# Design review: a nanobody against a KEOPS Pcc1-like subunit

Target, the KEOPS complex Pcc1-like subunit from the TACK group: MSGPPHEARLELKVAEKARLALFKALKPEVESKAPGCDVAMTFNGEKLIITFNARSLSRLRAVLNSYLRWIKSICEAIDVT

Starting nanobody (VHH): EVQLVESGGGLVQPGGSLRLSCAASGFSLSDPYPIHWVRRAPGKGEELVARIRPADGDTYYADSVKGRFTISADISKNTAYLQMNSLRVEDTAVYYCARDNVVRIGVPGPYNFDHWGQGTLVTVSS

The two are predicted to dock like this:
């Protein structure tokens, strides 16, 4: 059977200077697996692709918003350095 | 300008050891790109031998070499290594170093080798 009924895909163009920082910060979050939502991450060239498969829409929104906040925070930290 | 240069191949007897080197230039091994060792024996297709992601130390080994081969990286020298111990005749092959420009976490998928070295020959025979 196909995956959970609620899917989202986040695609971002990522500057080379940010790639390592995003990889290191997001990898543990992806591996820890949020309850009710499967998350996968791919870096392919200059793109960061994150896919979300959730059991409910509310779960999907919560996890997606958490990742967006984390990405924003990481990118802001790189800009000050 | 990305280059990978293998060295360390040669002729060795069964049970012997060799250490292969893959010197990288044009990029840093601290980037999250995995580095693979791939071998090609006469009359056989390519076999993925080992993989390392130097950014976090993640490794993979083919079952045929697990316990005998060790992949490592020295970021300060921008070089990856394959230590091959307990060599067997069936390990005879041309060994290539390749860069994978796709990093995947939480999902399996194909590799995309965008740069290859020219290969180094390993011959295991009495």
């Amino acid at each position: 059977m196909s995956g959970p009924p609620h899917e989202a895909r986040l695609e971002l163009k990522v500057a080379e200077k940010a790639r390592l920082a995003l990889f290191k910060a997001l990898k543990p979050e992806v591996e820890s697996k949020a309850p009710g939502c499967d998350v996968a991450m791919t870096f392919n060239g200059e793109k960061l692709i994150i896919t979300f498969n959730a059991r409910s829409l509310s779960r999907l929104r919560a996890v997606l918003n958490s990742y967006l906040r984390w990405i924003k925070s990481i990118c802001e930290a790189i800009d000050v350095t | 300008e990305v280059q990978l240069v293998e060295s360390g191949g040669g002729l060795v007897q069964p049970g012997g050891s060799l250490r292969l080197s893959c010197a990288a230039s044009g990029f840093s091994l601290s980037d999250p790109y995995p580095i693979h060792w791939v071998r090609r024996a006469p009359g056989k297709g390519e076999e993925l031998v080992a993989r390392i992601r130097p950014a976090d130390g993640d490794t993979y080994y083919a079952d045929s070499v697990k316990g005998r081969f060790t992949i490592s990286a020295d970021i300060s020298k921008n070089t990856a290594y394959l230590q091959m111990n307990s060599l067997r005749v069936e390990d005879t092959a041309v060994y290539y170093c390749a860069r994978d420009n796709v990093v995947r976490i939480g999902v399996p998928g194909p590799y995309n080798f965008d740069h290859w070295g020219q290969g180094t020959l390993v011959t295991v025979s009495s």

The target site combined a helical face, running from E16 through F23 to E31, with a strand spanning V39 to N44. The binder's CDR3 formed backbone hydrogen bonds with the strand, while CDR1 and CDR2 met the helix. Numbering is sequential along each chain and follows no antibody scheme. All structures and binding changes described here were computational predictions, not experimental observations.

## I105L and G106K

In CDR3, I105 lay against target F23, K27, V30, E31 and M41, while G106 only grazed V39 and A40. With leucine and lysine in their places, the candidate matched the starting design in silico and was set aside. L105 kept the backbone hydrogen bond with M41 but lost F23 and E31. K106 hydrogen-bonded to the target backbone at V30 and V39, so gains and losses may have cancelled.

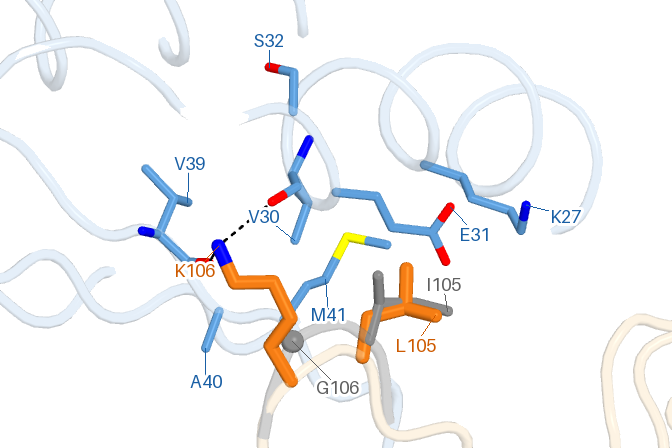
I105L and G106K, with old side chains in gray, new ones in orange and target residues, including V30, V39 and M41, in blue. Dashes in these pictures mark polar contacts in a single prediction; some don't hold up in repeat predictions, and the text doesn't count them.

## V102S

Serine replaced CDR3's V102, which rested against target N44. Predicted binding weakened, and no reliable pose emerged. Valine's nonpolar bulk or its preference for an extended backbone may have mattered.

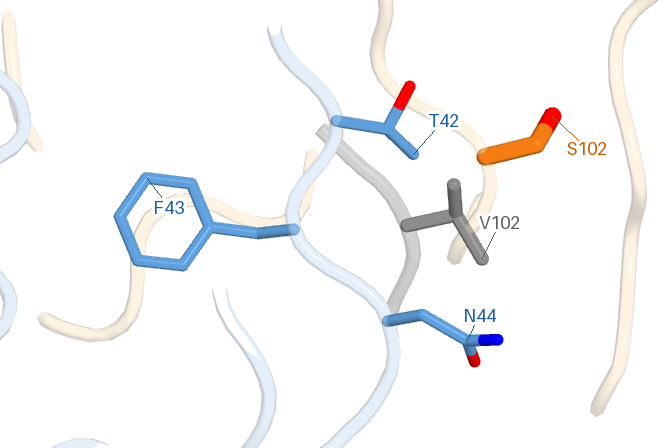
V102S beside target T42, F43 and N44.

## R53Y

This mutation put tyrosine in place of CDR2's R53, which touched target F23 near the similarly charged K27. Predicted binding was about the same, and arginine stayed. Y53 contacted both residues, and binder D58 gained a salt bridge to K27. However, D58 also approached the negative target E31, and binder Y33 lost its hydrogen bond to target R19, possibly offsetting the gains.

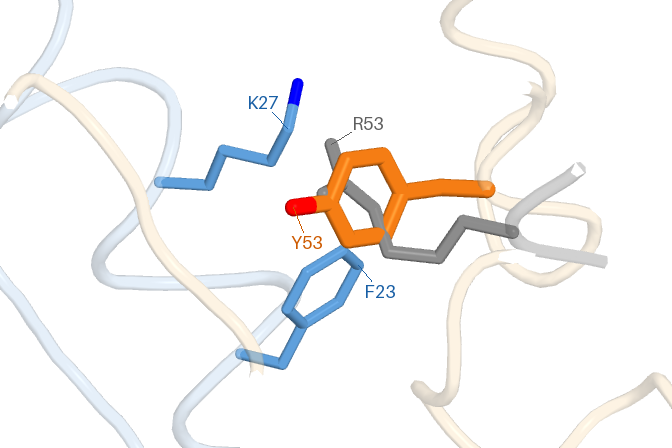
R53Y with target F23 and K27.

## V102E

The valine against target N44 was next changed to glutamate. This candidate underperformed the incumbent in silico and could not be placed with confidence. A flexible, charged side chain may have been a poor substitute for a compact, nonpolar one.

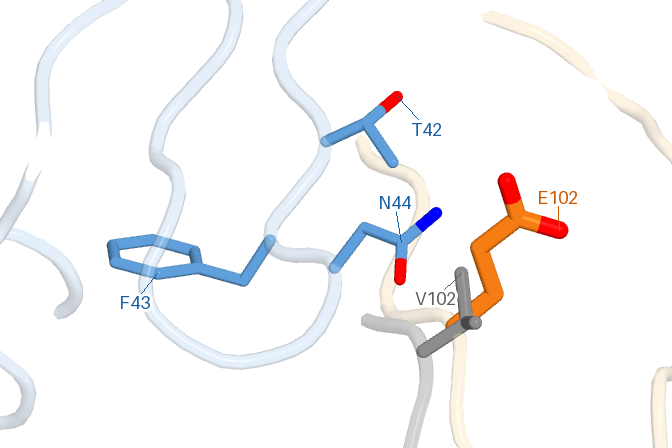
V102E near target T42, F43 and N44.

## V107Y

Binder V107, in contact with target A40, became tyrosine. The candidate was predicted to bind more weakly. Its pose was uncertain, so crowding by the large ring remained only a possible explanation.

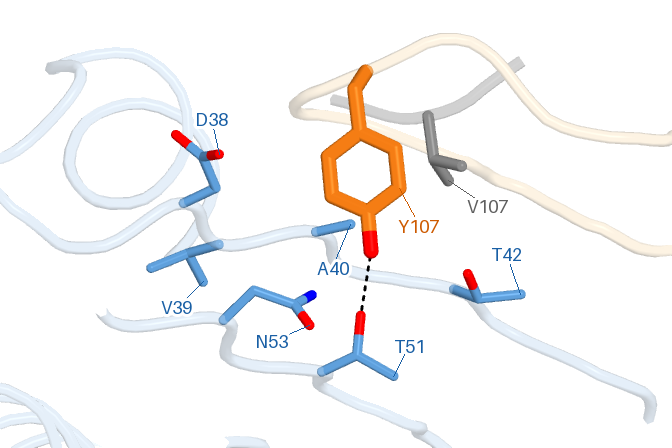
V107Y among target residues including A40, T42 and T51.

## V103T

Threonine replaced binder V103, which touched target F23 and F43 and shared a backbone hydrogen bond with the latter. The candidate outperformed the starting design in silico and became the incumbent. T103 kept the F23 contact and the backbone bond but no longer packed against F43. Threonine preserves valine's branched shape while adding a hydroxyl; the contacts did not explain the gain.

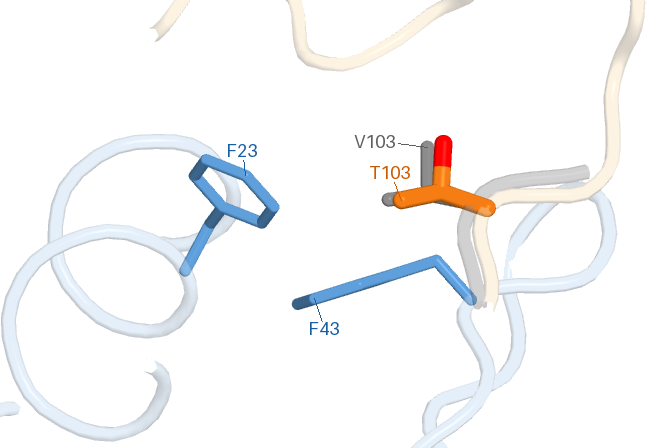
V103T with target F23 and F43.

## V102H

In the new incumbent, V102 only brushed target T42, F43 and N44. Changing it to histidine gave much weaker predicted binding and no dependable pose. A larger, polar ring may have fitted badly beside the paired backbones.

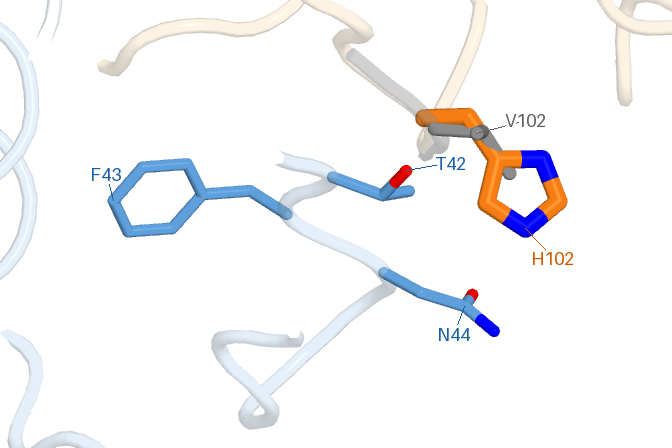
V102H alongside target T42, F43 and N44.

## G106N and V107E

Binder G106, which skimmed target V39 and A40, became asparagine, and V107, which lay on A40, became glutamate. This candidate was predicted to bind more tightly, and both mutations were carried forward. N106 hydrogen-bonded to the target backbone at V30 and V39, E107 hydrogen-bonded to target T42, and both touched A40. The added polar contacts plausibly helped, although neither mutation was tested alone.

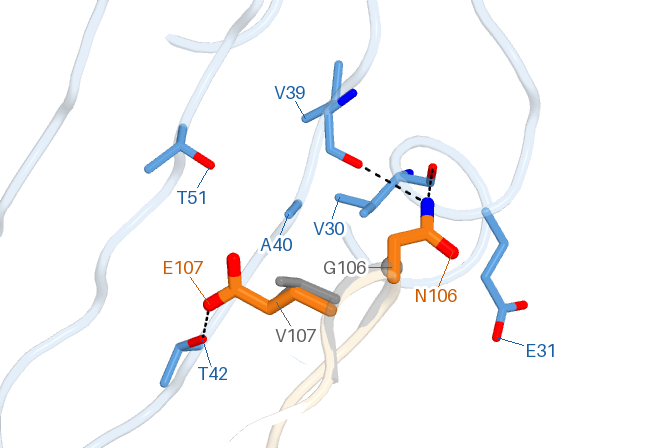
G106N and V107E with target residues including V30, V39, A40 and T42.

## S30V and T103W

Valine replaced CDR1's S30, which had marginal contact with target L20, and tryptophan replaced T103, which touched target F23 and bonded to the F43 backbone. In silico, the candidate was level with the incumbent, and neither mutation was kept. V30 made no lasting contact, while W103 spread across target R19, L20, F23 and F43. Hydrogen bonds from binder N101 to target G45 and from binder E107 to target T42 disappeared, perhaps cancelling the extra packing.

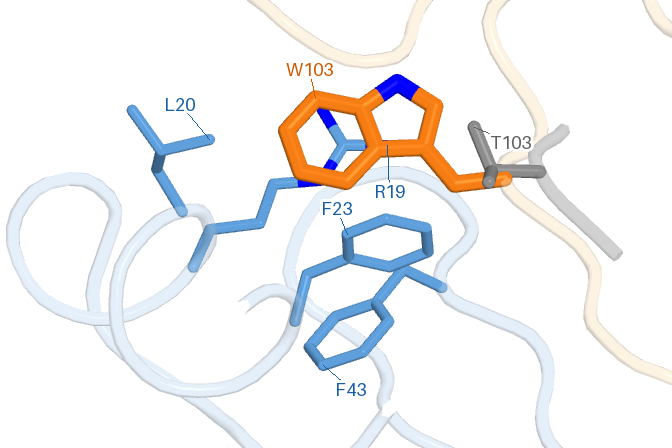
T103W among target R19, L20, F23 and F43.

## V102N

Asparagine was tried in place of V102, the binder's contact with target N44. The candidate underperformed by a wide margin in silico. N102 still touched N44, so the contacts did not account for the loss. Like the earlier replacements here, it was more polar than valine and lacked its beta branching, suggesting that one or both properties mattered.

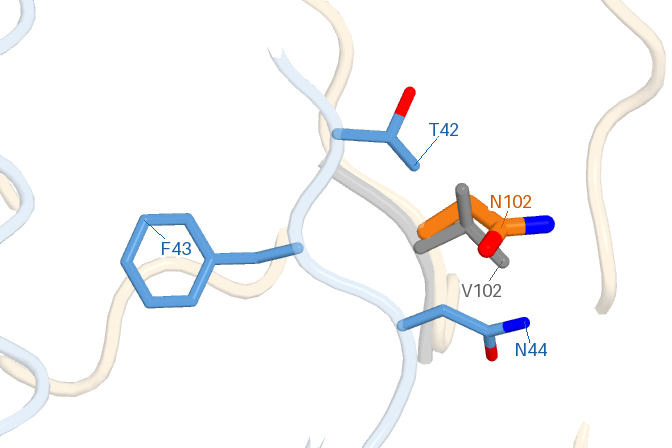
V102N next to target T42, F43 and N44.

## P32L

CDR1's P32, which sat against target R19 and F23, became leucine. The candidate was predicted to bind far more tightly and took over as the incumbent. L32 retained those contacts, reached target F43 and hydrogen-bonded to R19 through its own backbone. Binder Y33 also gained a hydrogen bond to target E16. Leucine probably filled the aromatic patch better, and removing proline's constraint may have let the loop settle.

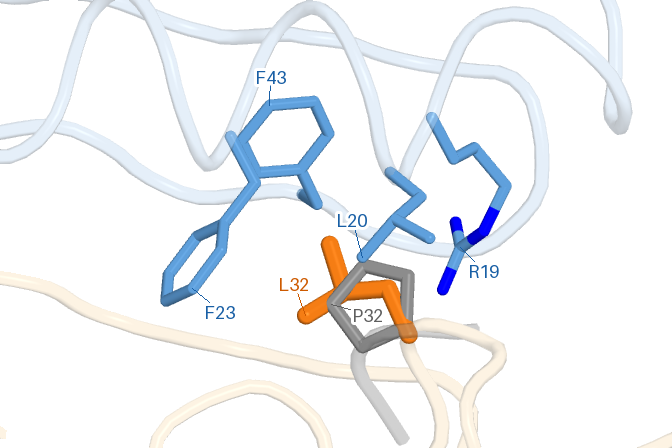
P32L with target R19, L20, F23 and F43.

## T103W

Tryptophan was now introduced alone at binder T103, which still touched target F23 and paired with the F43 backbone. Predicted binding fell sharply. W103 preserved those interactions without its earlier broad reach, and binder R53 and D56 both lost contact with F23. Tryptophan may have competed with L32 for the same patch, although the earlier candidate also differed by carrying S30V.

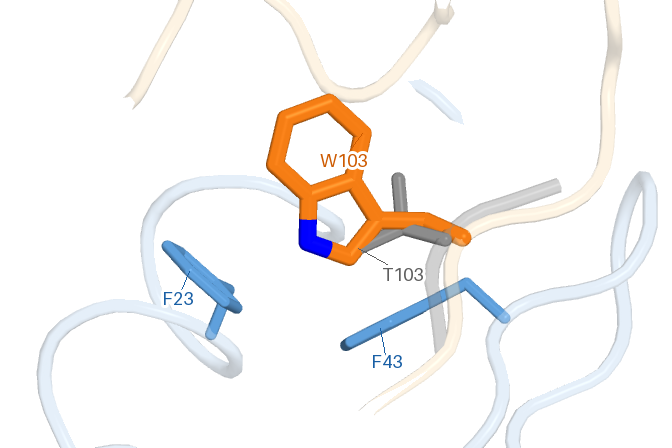
T103W beside target F23 and F43.

## L32D

Aspartate replaced binder L32, which nestled against target R19, F23 and F43. The candidate was predicted to bind far more weakly, and its pose was unresolved. Despite the nearby positive R19, putting a carboxylate against the phenylalanines probably sacrificed hydrophobic packing and carried a desolvation cost.

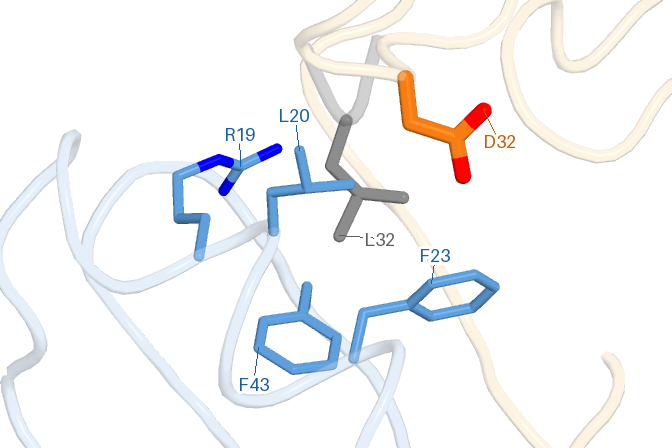
L32D laid onto the earlier design's pose, with target R19, L20, F23 and F43.

## Y33P

Binder Y33, hydrogen-bonded to target E16, was changed to proline. This candidate underperformed in silico. P33 had no stable target contact, and the bonds from binder L32 to target R19 and from binder E107 to target T42 were also lost. Besides removing tyrosine's hydrogen bond, proline may have reshaped CDR1.

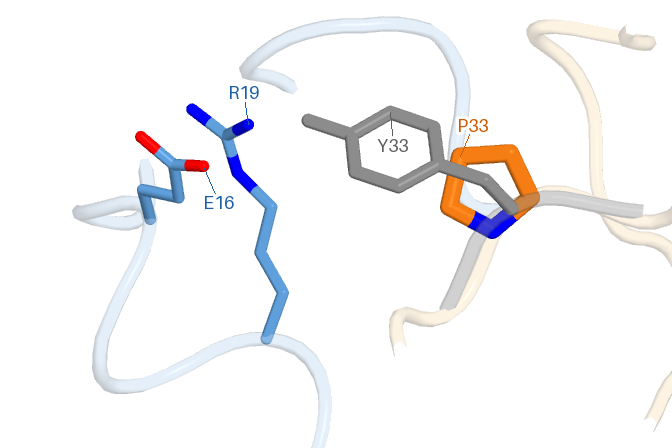
Y33P near target E16 and R19.

## I105L

Leucine was tested alone at binder I105, which contacted target F23, K27, V30, E31 and M41. Predicted binding was essentially unchanged, so the incumbent stood. L105 kept all but the E31 contact, along with the M41 backbone bond, suggesting that the site tolerated another aliphatic side chain of equal size.

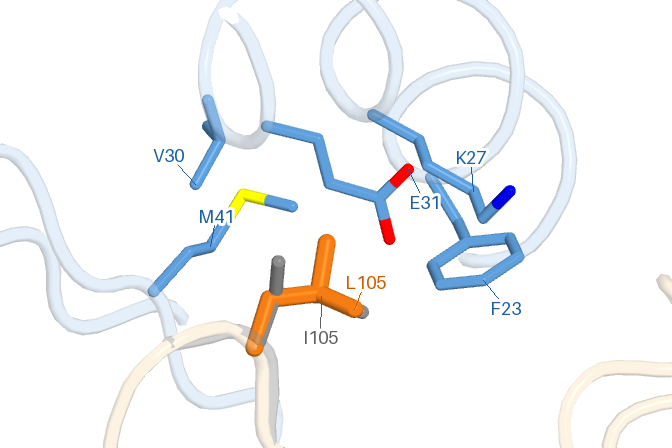
I105L among target F23, K27, V30, E31 and M41.

## I105T

The same isoleucine, bridging the target's helix and strand, then became threonine. The candidate fell far behind the incumbent in silico. T105 added a hydrogen bond to the target M41 backbone but lost F23, K27 and E31, and neighbouring binder residues N106 and E107 lost contacts too. The smaller, polar side chain probably left this hydrophobic site underfilled.

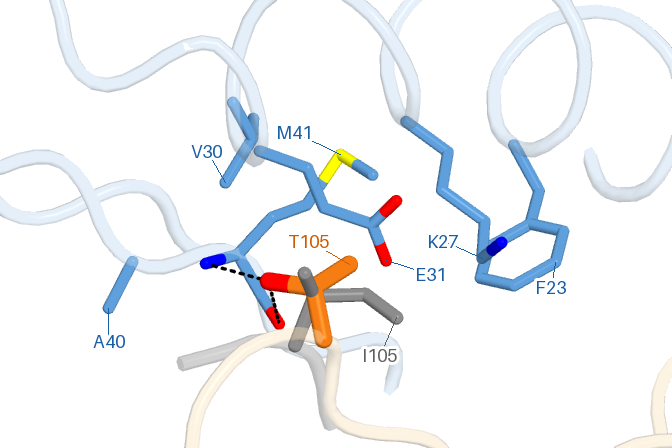
I105T with target residues including F23, K27, V30 and M41.

## R53T and R104L

Binder R53, on target F23 and near K27, became threonine, while R104, against target T42, became leucine. The candidate was predicted to bind much more weakly. T53 had no persistent target contact, whereas L104 still touched T42. Lost F23 packing was a plausible cause, consistent with tyrosine being tolerated at 53, but the mutations' effects could not be separated.

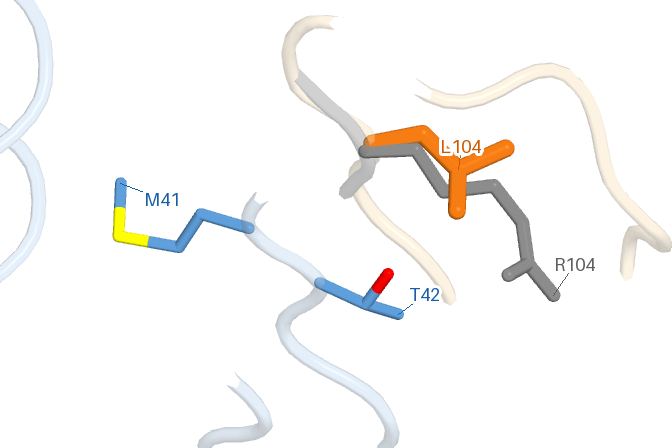
R104L beside target M41 and T42.

## The final design: P32L, V103T, G106N and V107E

The best design overall had this sequence: EVQLVESGGGLVQPGGSLRLSCAASGFSLSDLYPIHWVRRAPGKGEELVARIRPADGDTYYADSVKGRFTISADISKNTAYLQMNSLRVEDTAVYYCARDNVTRINEPGPYNFDHWGQGTLVTVSS

It was predicted to bind far more tightly than the starting nanobody, with a confidently modelled interface.

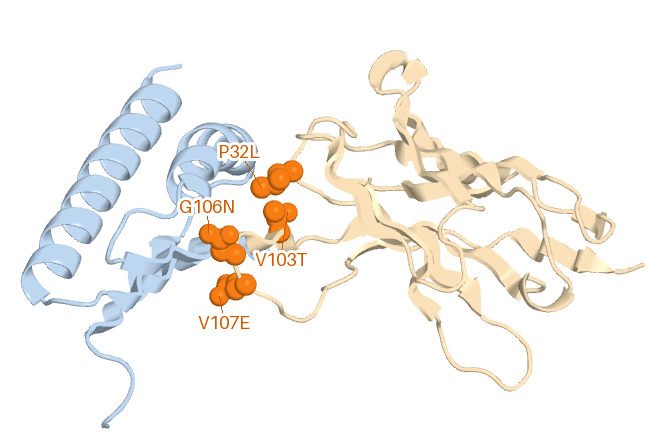
The whole final complex, with the target in pale blue, the binder in pale orange and the side chains changed by P32L, V103T, G106N and V107E as orange spheres.

## What the predictions favored

Along the target strand, the predictions favored a CDR3 whose backbone paired at binder positions 101, 103 and 105 with target G45, F43 and M41. Valine was preferred at 102, threonine at 103, and isoleucine or leucine at 105. N106 and E107 were favored as a pair, supplying hydrogen bonds to the target backbone and T42.

On the helix, target F23 was the hub, surrounded by binder positions 32, 53, 56, 103 and 105. The predictions favored hydrophobic leucine at 32 and hydrogen-bonding tyrosine at 33, and accepted either arginine or tyrosine against F23 at 53. Binder D56 formed a salt bridge with target K27 but was never varied.

They disfavored polar replacements at binder 102, threonine at 105, aspartate at 32, proline at 32 or 33, tyrosine at 107, the combination of R53T and R104L, and tryptophan at 103 once L32 was present.